# Designing a nanobody against a LexA family protein

The target is a LexA family protein from Gammaproteobacteria: RTRPSTSCVRAAGLSMINAGINDGAILVVDRSLTARHGSIVVALVDGEFTVKILHTYPELLLMPSNPAYKPIRVNPESLEIWGVVTFALNQFSHVHAR

The starting nanobody binder, numbered sequentially along its chain: EVQLVESGGGLVQAGDSLRLSCTASGRTSGLAIAAWFRQAPGKEREFVSVIRLESGSTDYADSVRGRFSISADSAKNTVYLQMNSLKPEDTAVYYCAVNKFDPGPNARPSRMYKHWGQGTQVTVSS

Structure prediction before any mutation:
Amino acid sequence: RTRPSTSCVRAAGLSMINAGINDGAILVVDRSLTARHGSIVVALVDGEFTVKILHTYPELLLMPSNPAYKPIRVNPESLEIWGVVTFALNQFSHVHAR
Amino acid sequence: EVQLVESGGGLVQAGDSLRLSCTASGRTSGLAIAAWFRQAPGKEREFVSVIRLESGSTDYADSVRGRFSISADSAKNTVYLQMNSLKPEDTAVYYCAVNKFDPGPNARPSRMYKHWGQGTQVTVSS
Repeated sequence: RTRPSTSCVRAAGLSMINAGINDGAILVVDRSLTARHGSIVVALVDGEFTVKILHTYPELLLMPSNPAYKPIRVNPESLEIWGVVTFALNQFSHVHAR
Repeated sequence: EVQLVESGGGLVQAGDSLRLSCTASGRTSGLAIAAWFRQAPGKEREFVSVIRLESGSTDYADSVRGRFSISADSAKNTVYLQMNSLKPEDTAVYYCAVNKFDPGPNARPSRMYKHWGQGTQVTVSS
């Protein structure tokens, strides 16, 4: 059951693959939850949306869950938390419309 | 965008009480913490107090613990700082600041706050 503050968005890319979020996954995002250290967030950084793990100490970082990607250093001025990811729905079967 | 407006500052005598208010407007959904900082002339901005808006949990700088009390009224998007037993060394511009994430143990550094008010002057005469 969808809460009033819950939205779905589609993930793109591979930076979160080790957190179980495949390219093209549908993310269930709760915009009323407080983001904390360790939250998987949808964030806006310099005008670009991204899905990452929020780290608040020892320094403020957006962390990938994929060793091929680098952490993103942010400051509060450039960071907007859009919502907290609560679920990911991966598609394992590709269905052609024919 | 979040906009913050402080009020309640003024000139008081040592030993007096004063209550500061900070009202948030604009895109206020998701505010997680609110804090007060202060800056005396020629000094660096220093942490005064923080409140976690969901839990009501608070923390205070040692210099104000037991004299100052932070509280919030989420229905009014307003955070308060009750200042009792004021001393001349409390003289400063008081700033409120908020974030939309909870930095956990990293809540005291001023660099962790995105949204700031303009400040309100508190002057405590001896």

All structures and effects described here are predictions, and none has been measured.

## 1. S29R/R111G

The binder's Ser29, in CDR1, has no steady target contact, and its Arg111, in CDR3, only grazes target Pro76. Does S29R/R111G leave binding unchanged?

Result: No, predicted binding goes up, and this variant becomes the parent sequence. Gly111 still grazes target Pro76, while Arg29 sits near the like-charged target Arg31. These contacts do not explain the gain, and neither substitution can be credited alone.

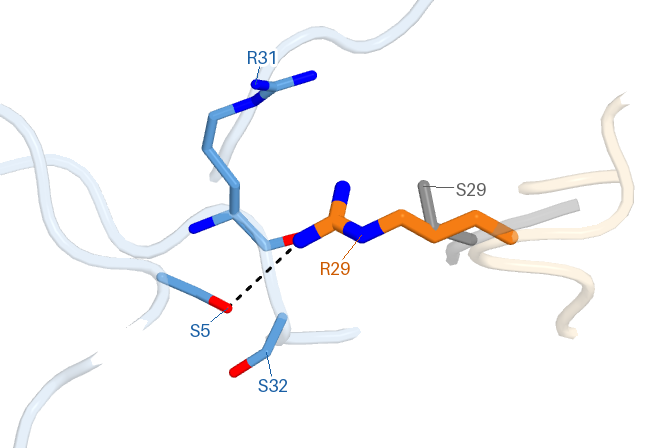
S29R beside target Ser5, Arg31 and Ser32, with the old side chain gray, the new one orange and target residues blue. Only one of the repeated predictions is pictured each time, with dashes for its possible hydrogen bonds; some don't hold up in repeat predictions, and the text doesn't count them.

## 2. A32G/P109I

In CDR1, Ala32 brushes target Thr34; in CDR3, Pro109 has no lasting contact. What is A32G/P109I likely to do to binding?

Result: Likely enhance it greatly, so both substitutions are kept. Ile109 makes no steady contact, but the backbones of binder Gly32 and Gly30 now hydrogen-bond to target Thr34, and binder Arg29 bonds to the target's Pro4 backbone. Although some contacts elsewhere disappear, removing a methyl group may let CDR1 settle closer.

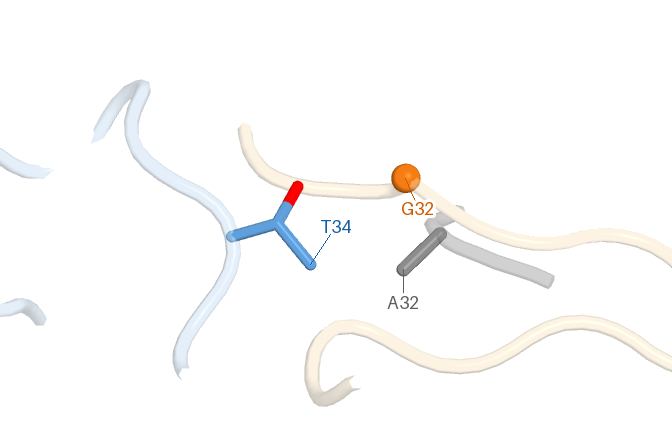
A32G beside target Thr34.

## 3. F101S

The binder's Phe101, in CDR3, rests against target Ala35, Leu54, Thr56, Leu60, Pro76, Leu79 and Ile81. Would F101S make the binder better?

Result: Probably not; it looks far worse, and the parent sequence stays. The variant has no reliably predicted binding position. A small, polar serine cannot cover this largely hydrophobic patch, which suggests that the phenyl ring anchors the interface.

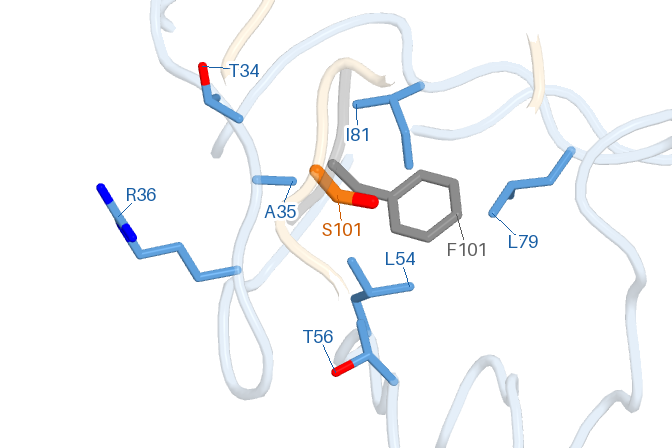
F101S laid onto the earlier pose, with target Ala35, Leu54, Thr56, Leu79 and Ile81.

## 4. K100H

Lys100, in CDR3, forms a backbone-to-backbone hydrogen bond with target Ala35. How would binding shift if the binder took on K100H?

Result: It would probably strengthen, and K100H joins the parent sequence. His100 retains the backbone bond. The new contacts come from binder Arg27, which packs against target Trp82 and hydrogen-bonds to the target backbone at Ile81 and Trp82. The benefit may be indirect, with a shorter, mostly neutral side chain letting CDR1 rearrange.

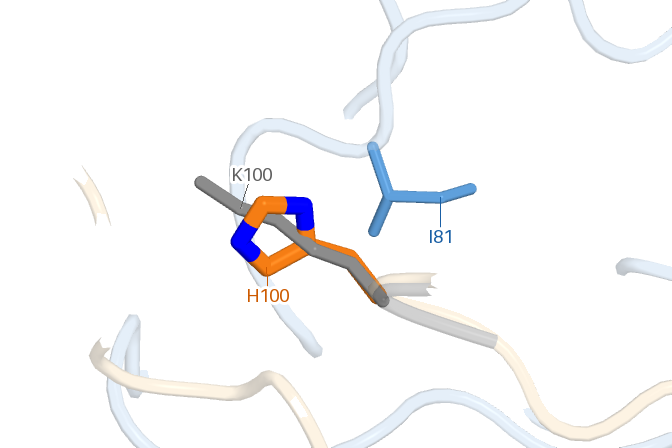
K100H beside target Ile81.

## 5. L31F/Y113L

The binder's Leu31, in CDR1, lightly touches target Thr34, as its Tyr113, in CDR3, does target Pro76. Would the L31F/Y113L variant outcompete the parent sequence?

Result: No, it would plausibly lose by a wide margin and is dropped. Leu113 still grazes target Pro76. The backbone of Phe31 bonds to target Thr34, but binder Gly32 loses its own bond there, and binder Phe101 leaves target Leu79. The original residues may support the loops' shapes.

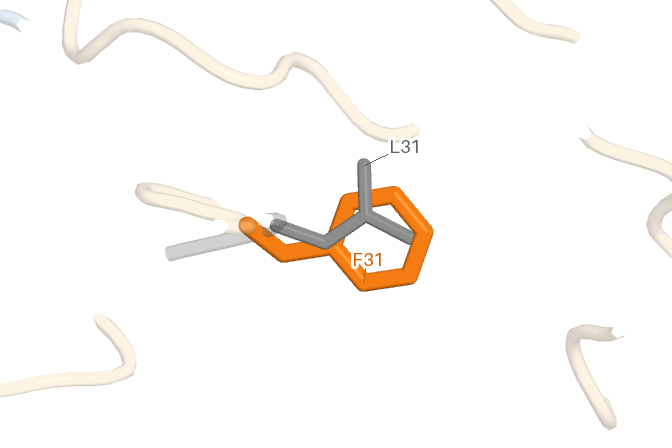
L31F, with no target residue close enough to draw.

## 6. R27I/G104I

In CDR1, Arg27 lies near target Arg31, packs against target Trp82 and bonds to the target backbone at Ile81 and Trp82. In CDR3, Gly104 skims target Thr56. Does R27I/G104I leave binding unchanged?

Result: No, predicted binding falls sharply, and the variant is discarded. The binder adopts a different pose, with Ile27 making no steady contact and Ile104 pairing backbones with target Ala12. Losing arginine's hydrogen bonds or stiffening a flexible glycine position could each be responsible.

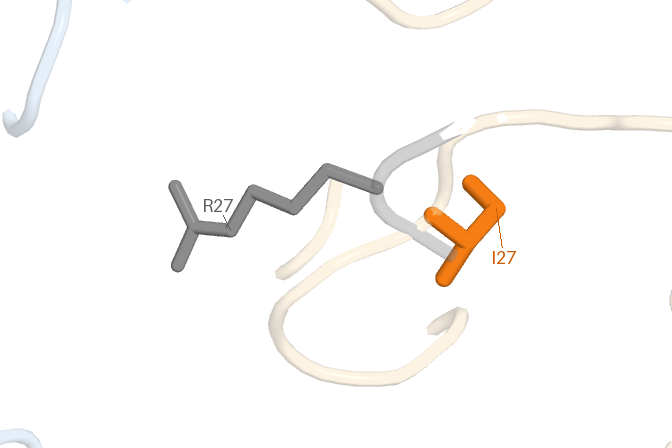
R27I with the old binder laid onto the new pose and no target residue close enough to draw.

## 7. G30Y

The backbone of Gly30, in CDR1, hydrogen-bonds to target Ser32 and Thr34. What is G30Y likely to do to binding?

Result: Likely diminish it greatly, so glycine stays. Tyr30 packs against target Arg31 and Ser32, but the backbone bonds vanish. Binder Arg27 also trades its contacts with target Ile81 and Trp82 for a salt bridge to target Glu80. A side chain here probably prevents the loop's close approach.

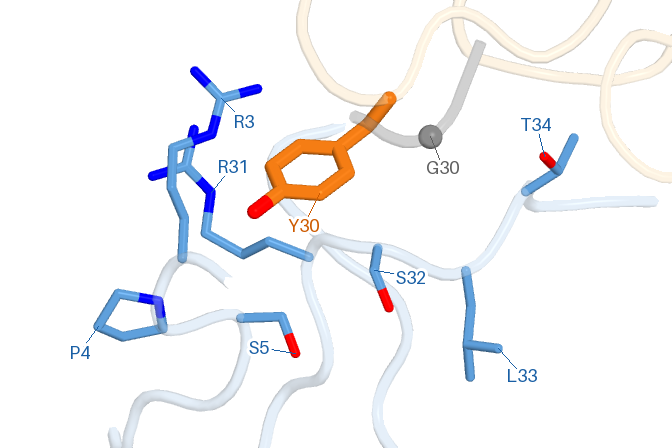
G30Y among target Arg31, Ser32, Leu33 and Thr34.

## 8. E54Y

The binder's Glu54, in CDR2, forms a salt bridge with target Arg36. Would E54Y make the binder better?

Result: Probably not; it looks unchanged, and the parent sequence is retained. Tyr54 lies against target Thr34 and Arg36, while binder Arg29 and Gly30 lose contact with target Ser32. Aromatic packing may roughly offset the losses, so this salt bridge appears replaceable.

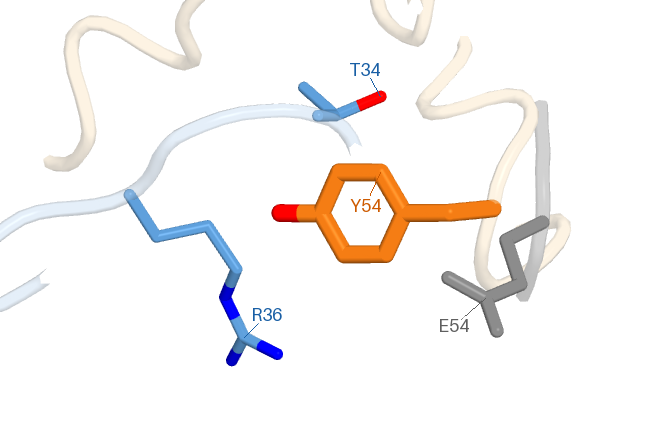
E54Y beside target Thr34 and Arg36.

## 9. F101L/P105L

In CDR3, Phe101 covers target Ala35, Leu54, Thr56, Leu60, Leu79 and Ile81, and Pro105 rests on target Tyr57. How would binding shift with F101L/P105L?

Result: It would likely weaken a great deal, and neither substitution is kept. Leu101 reaches only target Ala35, Leu54 and Ile81, Leu105 has no steady partner, and binder Glu54 loses its salt bridge. Hydrophobicity alone seems insufficient; either ring may supply a shape that leucine lacks.

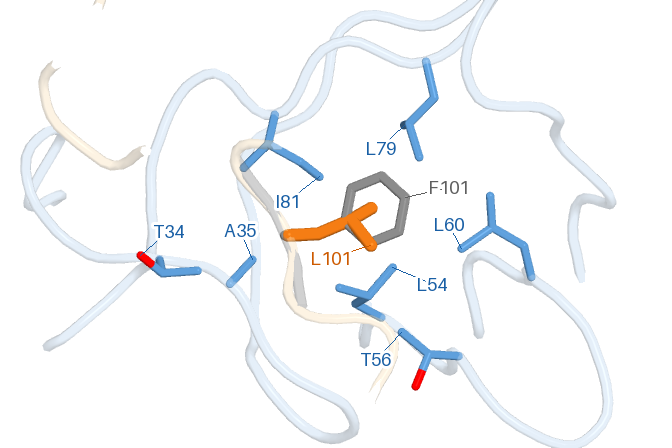
F101L among target Ala35, Leu54, Thr56, Leu60, Leu79 and Ile81.

## 10. M112F

Met112, in CDR3, packs against target Leu60. Would the M112F variant outcompete the parent sequence?

Result: Plausibly not; they look evenly matched, so methionine remains. Phe112 leans on target Glu59 instead, and binder Lys114 gains packing against target Glu80. One set of contacts appears to replace another of similar value.

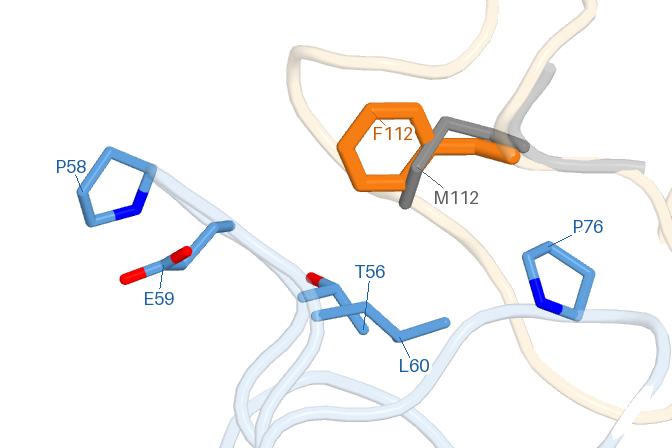
M112F near target Glu59 and Leu60.

## 11. R27L/K114L

The binder's Arg27 engages target Ile81 and Trp82. Its Lys114, in CDR3, rests on target Pro76 and hydrogen-bonds to the target backbone at Pro76, Glu77 and Leu79. Does R27L/K114L leave binding unchanged?

Result: No, predicted binding drops steeply, and the variant is set aside. Leu27 has no lasting contact, and Leu114 merely packs against target Glu77. Leucine's side chain cannot donate hydrogen bonds to backbone carbonyls, a plausible cost at either position.

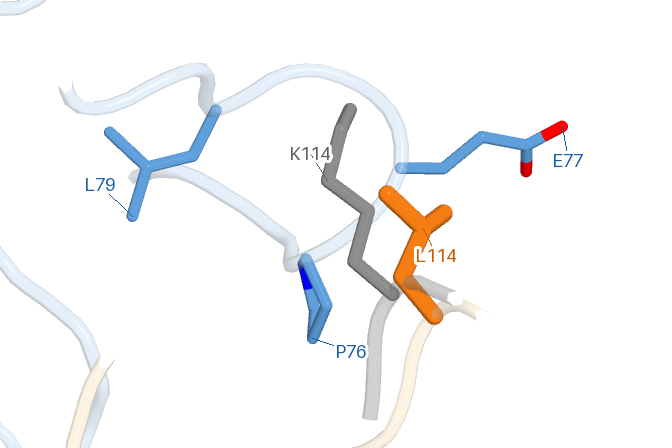
K114L beside target Pro76, Glu77 and Leu79.

## 12. P103T/P105E

In CDR3, the backbone of Pro103 hydrogen-bonds to target Thr56, and Pro105 sits against target Tyr57. What is P103T/P105E likely to do to binding?

Result: Likely reduce it severely, so both prolines stay. Thr103 only brushes target Thr56, Glu105 finds no steady partner, and binder Phe101 also loses target Thr56. Proline restricts the backbone, so one or both may hold the loop in its binding shape.

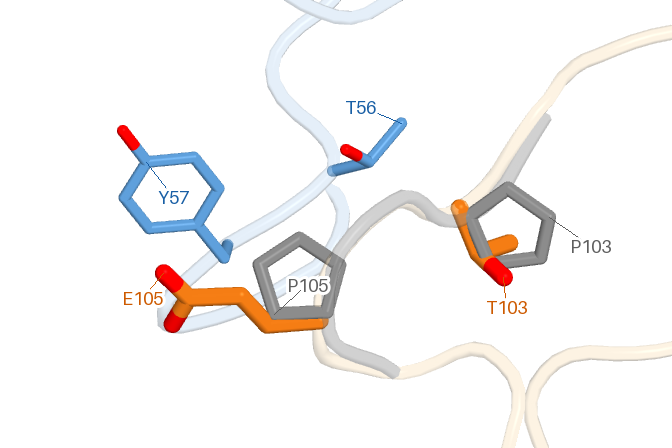
P103T/P105E beside target Thr56 and Tyr57.

## 13. E54W/M112N

The binder's Glu54 pairs with target Arg36, and its Met112 contacts target Leu60. Would E54W/M112N make the binder better?

Result: Probably not; it looks much worse and is dropped. Trp54 packs against target Thr34 and Arg36, as tyrosine does, while Asn112 leaves target Leu60 and only grazes target Pro76. Binder Gly30 and Asn106 each lose a hydrogen bond. Asparagine may be too short and polar, though tryptophan's bulk could also matter.

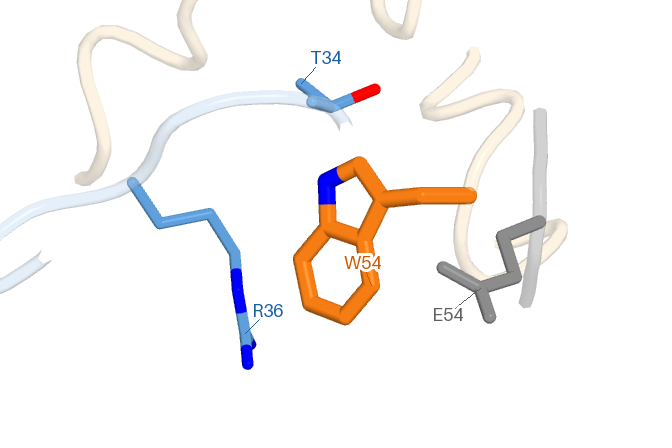
E54W beside target Thr34 and Arg36.

## 14. G32A/M112L

The backbone of binder Gly32 bonds to target Thr34, and binder Met112 rests on target Leu60. How would binding shift with G32A/M112L?

Result: It would likely weaken substantially, so the parent sequence stands. Leu112 keeps the contact with target Leu60. Ala32 packs against target Thr34, but binder positions 30 and 32 both lose their backbone bonds to it. This mirrors variant 2 and suggests that the methyl group interferes, although neither variant tests it alone.

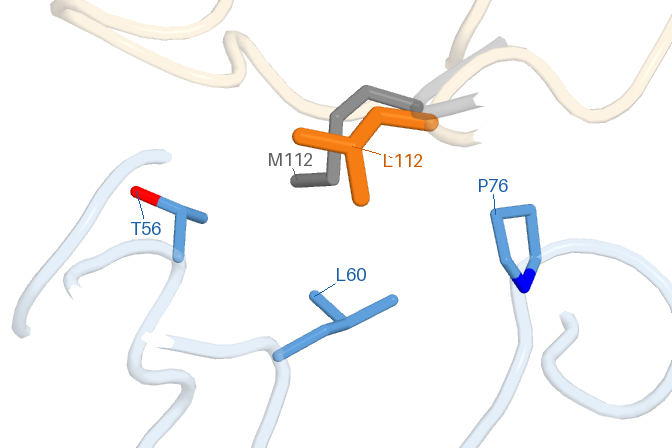
M112L near target Thr56, Leu60 and Pro76.

## 15. F101W/D102S

Binder Phe101 occupies the hydrophobic patch. Its neighbor Asp102 pairs backbones with target Ala35 and forms a salt bridge with target Arg36. Would the F101W/D102S variant outcompete the parent sequence?

Result: No, it would plausibly fall far behind and is not kept. Trp101 covers most of the patch, gaining target Pro76 but losing target Thr56, as does binder Pro103. Ser102 retains the backbone bond without the salt bridge. The missing charge, the larger ring or both may be responsible.

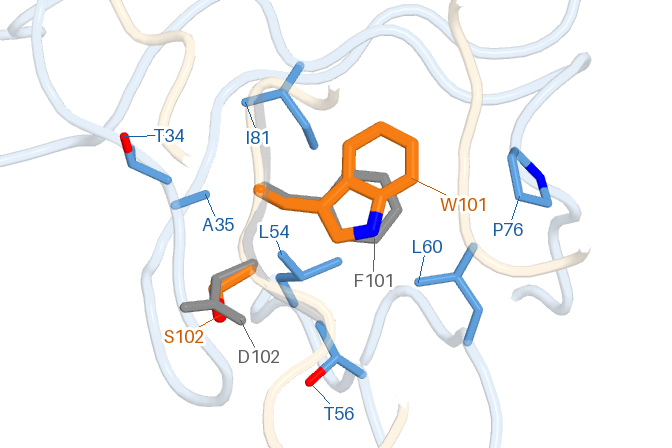
F101W/D102S among target Ala35, Leu54, Thr56, Leu60, Pro76 and Ile81.

## 16. G30N/L31D

Binder Gly30 bonds through its backbone to target Ser32 and Thr34, and binder Leu31 skims target Thr34. Does G30N/L31D leave binding unchanged?

Result: No, predicted binding goes down markedly, and the variant is discarded. Asn30 has no steady contact, and Asp31 only brushes target Ser32 through Thr34. Binder His100 gains contact with target Ile81, but binder Arg27 loses target Ile81 and Trp82. This fits a need for glycine at position 30, though L31D may contribute.

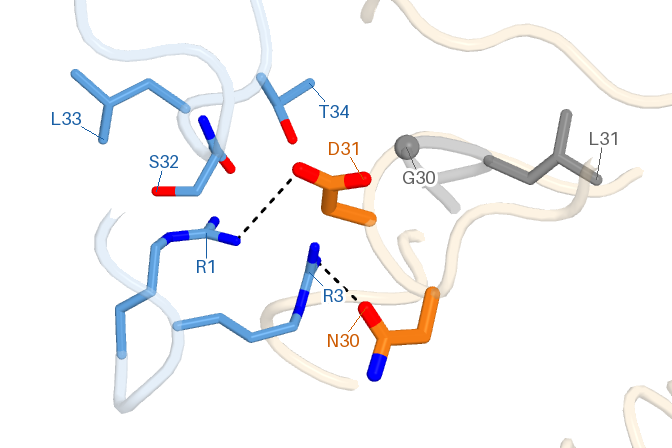
G30N/L31D near target Ser32, Leu33 and Thr34, with the old binder laid onto the new pose.

## What the predictions favor

The best design is variant 4, which carries S29R/A32G/K100H/P109I/R111G. It is predicted to bind far better than the starting nanobody, with a confidently modelled interface.

Its sequence: EVQLVESGGGLVQAGDSLRLSCTASGRTRGLGIAAWFRQAPGKEREFVSVIRLESGSTDYADSVRGRFSISADSAKNTVYLQMNSLKPEDTAVYYCAVNHFDPGPNARISGMYKHWGQGTQVTVSS

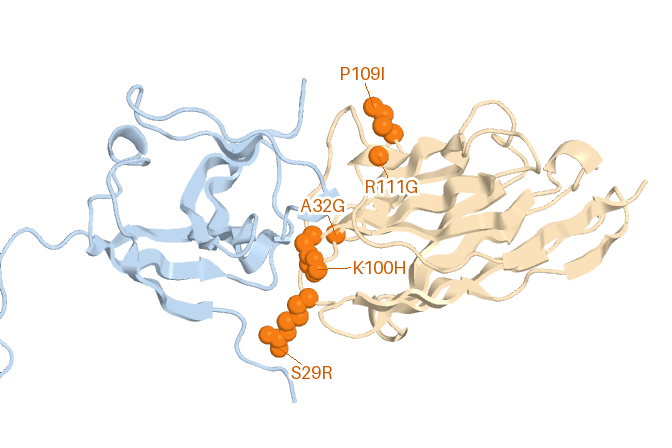
The final complex, with the target pale blue, the binder pale orange and side chains that differ from the start as orange spheres.

In CDR3, the predictions favor phenylalanine at binder position 101, covering the target patch around Leu54, Leu60 and Ile81. They also favor histidine over lysine at 100, an aspartate at 102 facing target Arg36, and prolines at 103 and 105 against target Thr56 and Tyr57.

In CDR1, glycines at 30 and 32 appear to let the backbone reach target Ser32 and Thr34. Long hydrogen-bond donors, binder Arg27 and Lys114, suit the exposed target backbone between Pro76 and Trp82. Binder position 54 tolerates tyrosine and 112 tolerates phenylalanine, with no predicted gain.

The clearest things to avoid are a small polar residue at binder position 101 and bulk at 30. Paired substitutions also argue, less directly, against adding a side chain at 32, replacing the prolines at 103 and 105, removing the charge at 102, or putting aliphatic residues at 27 and 114.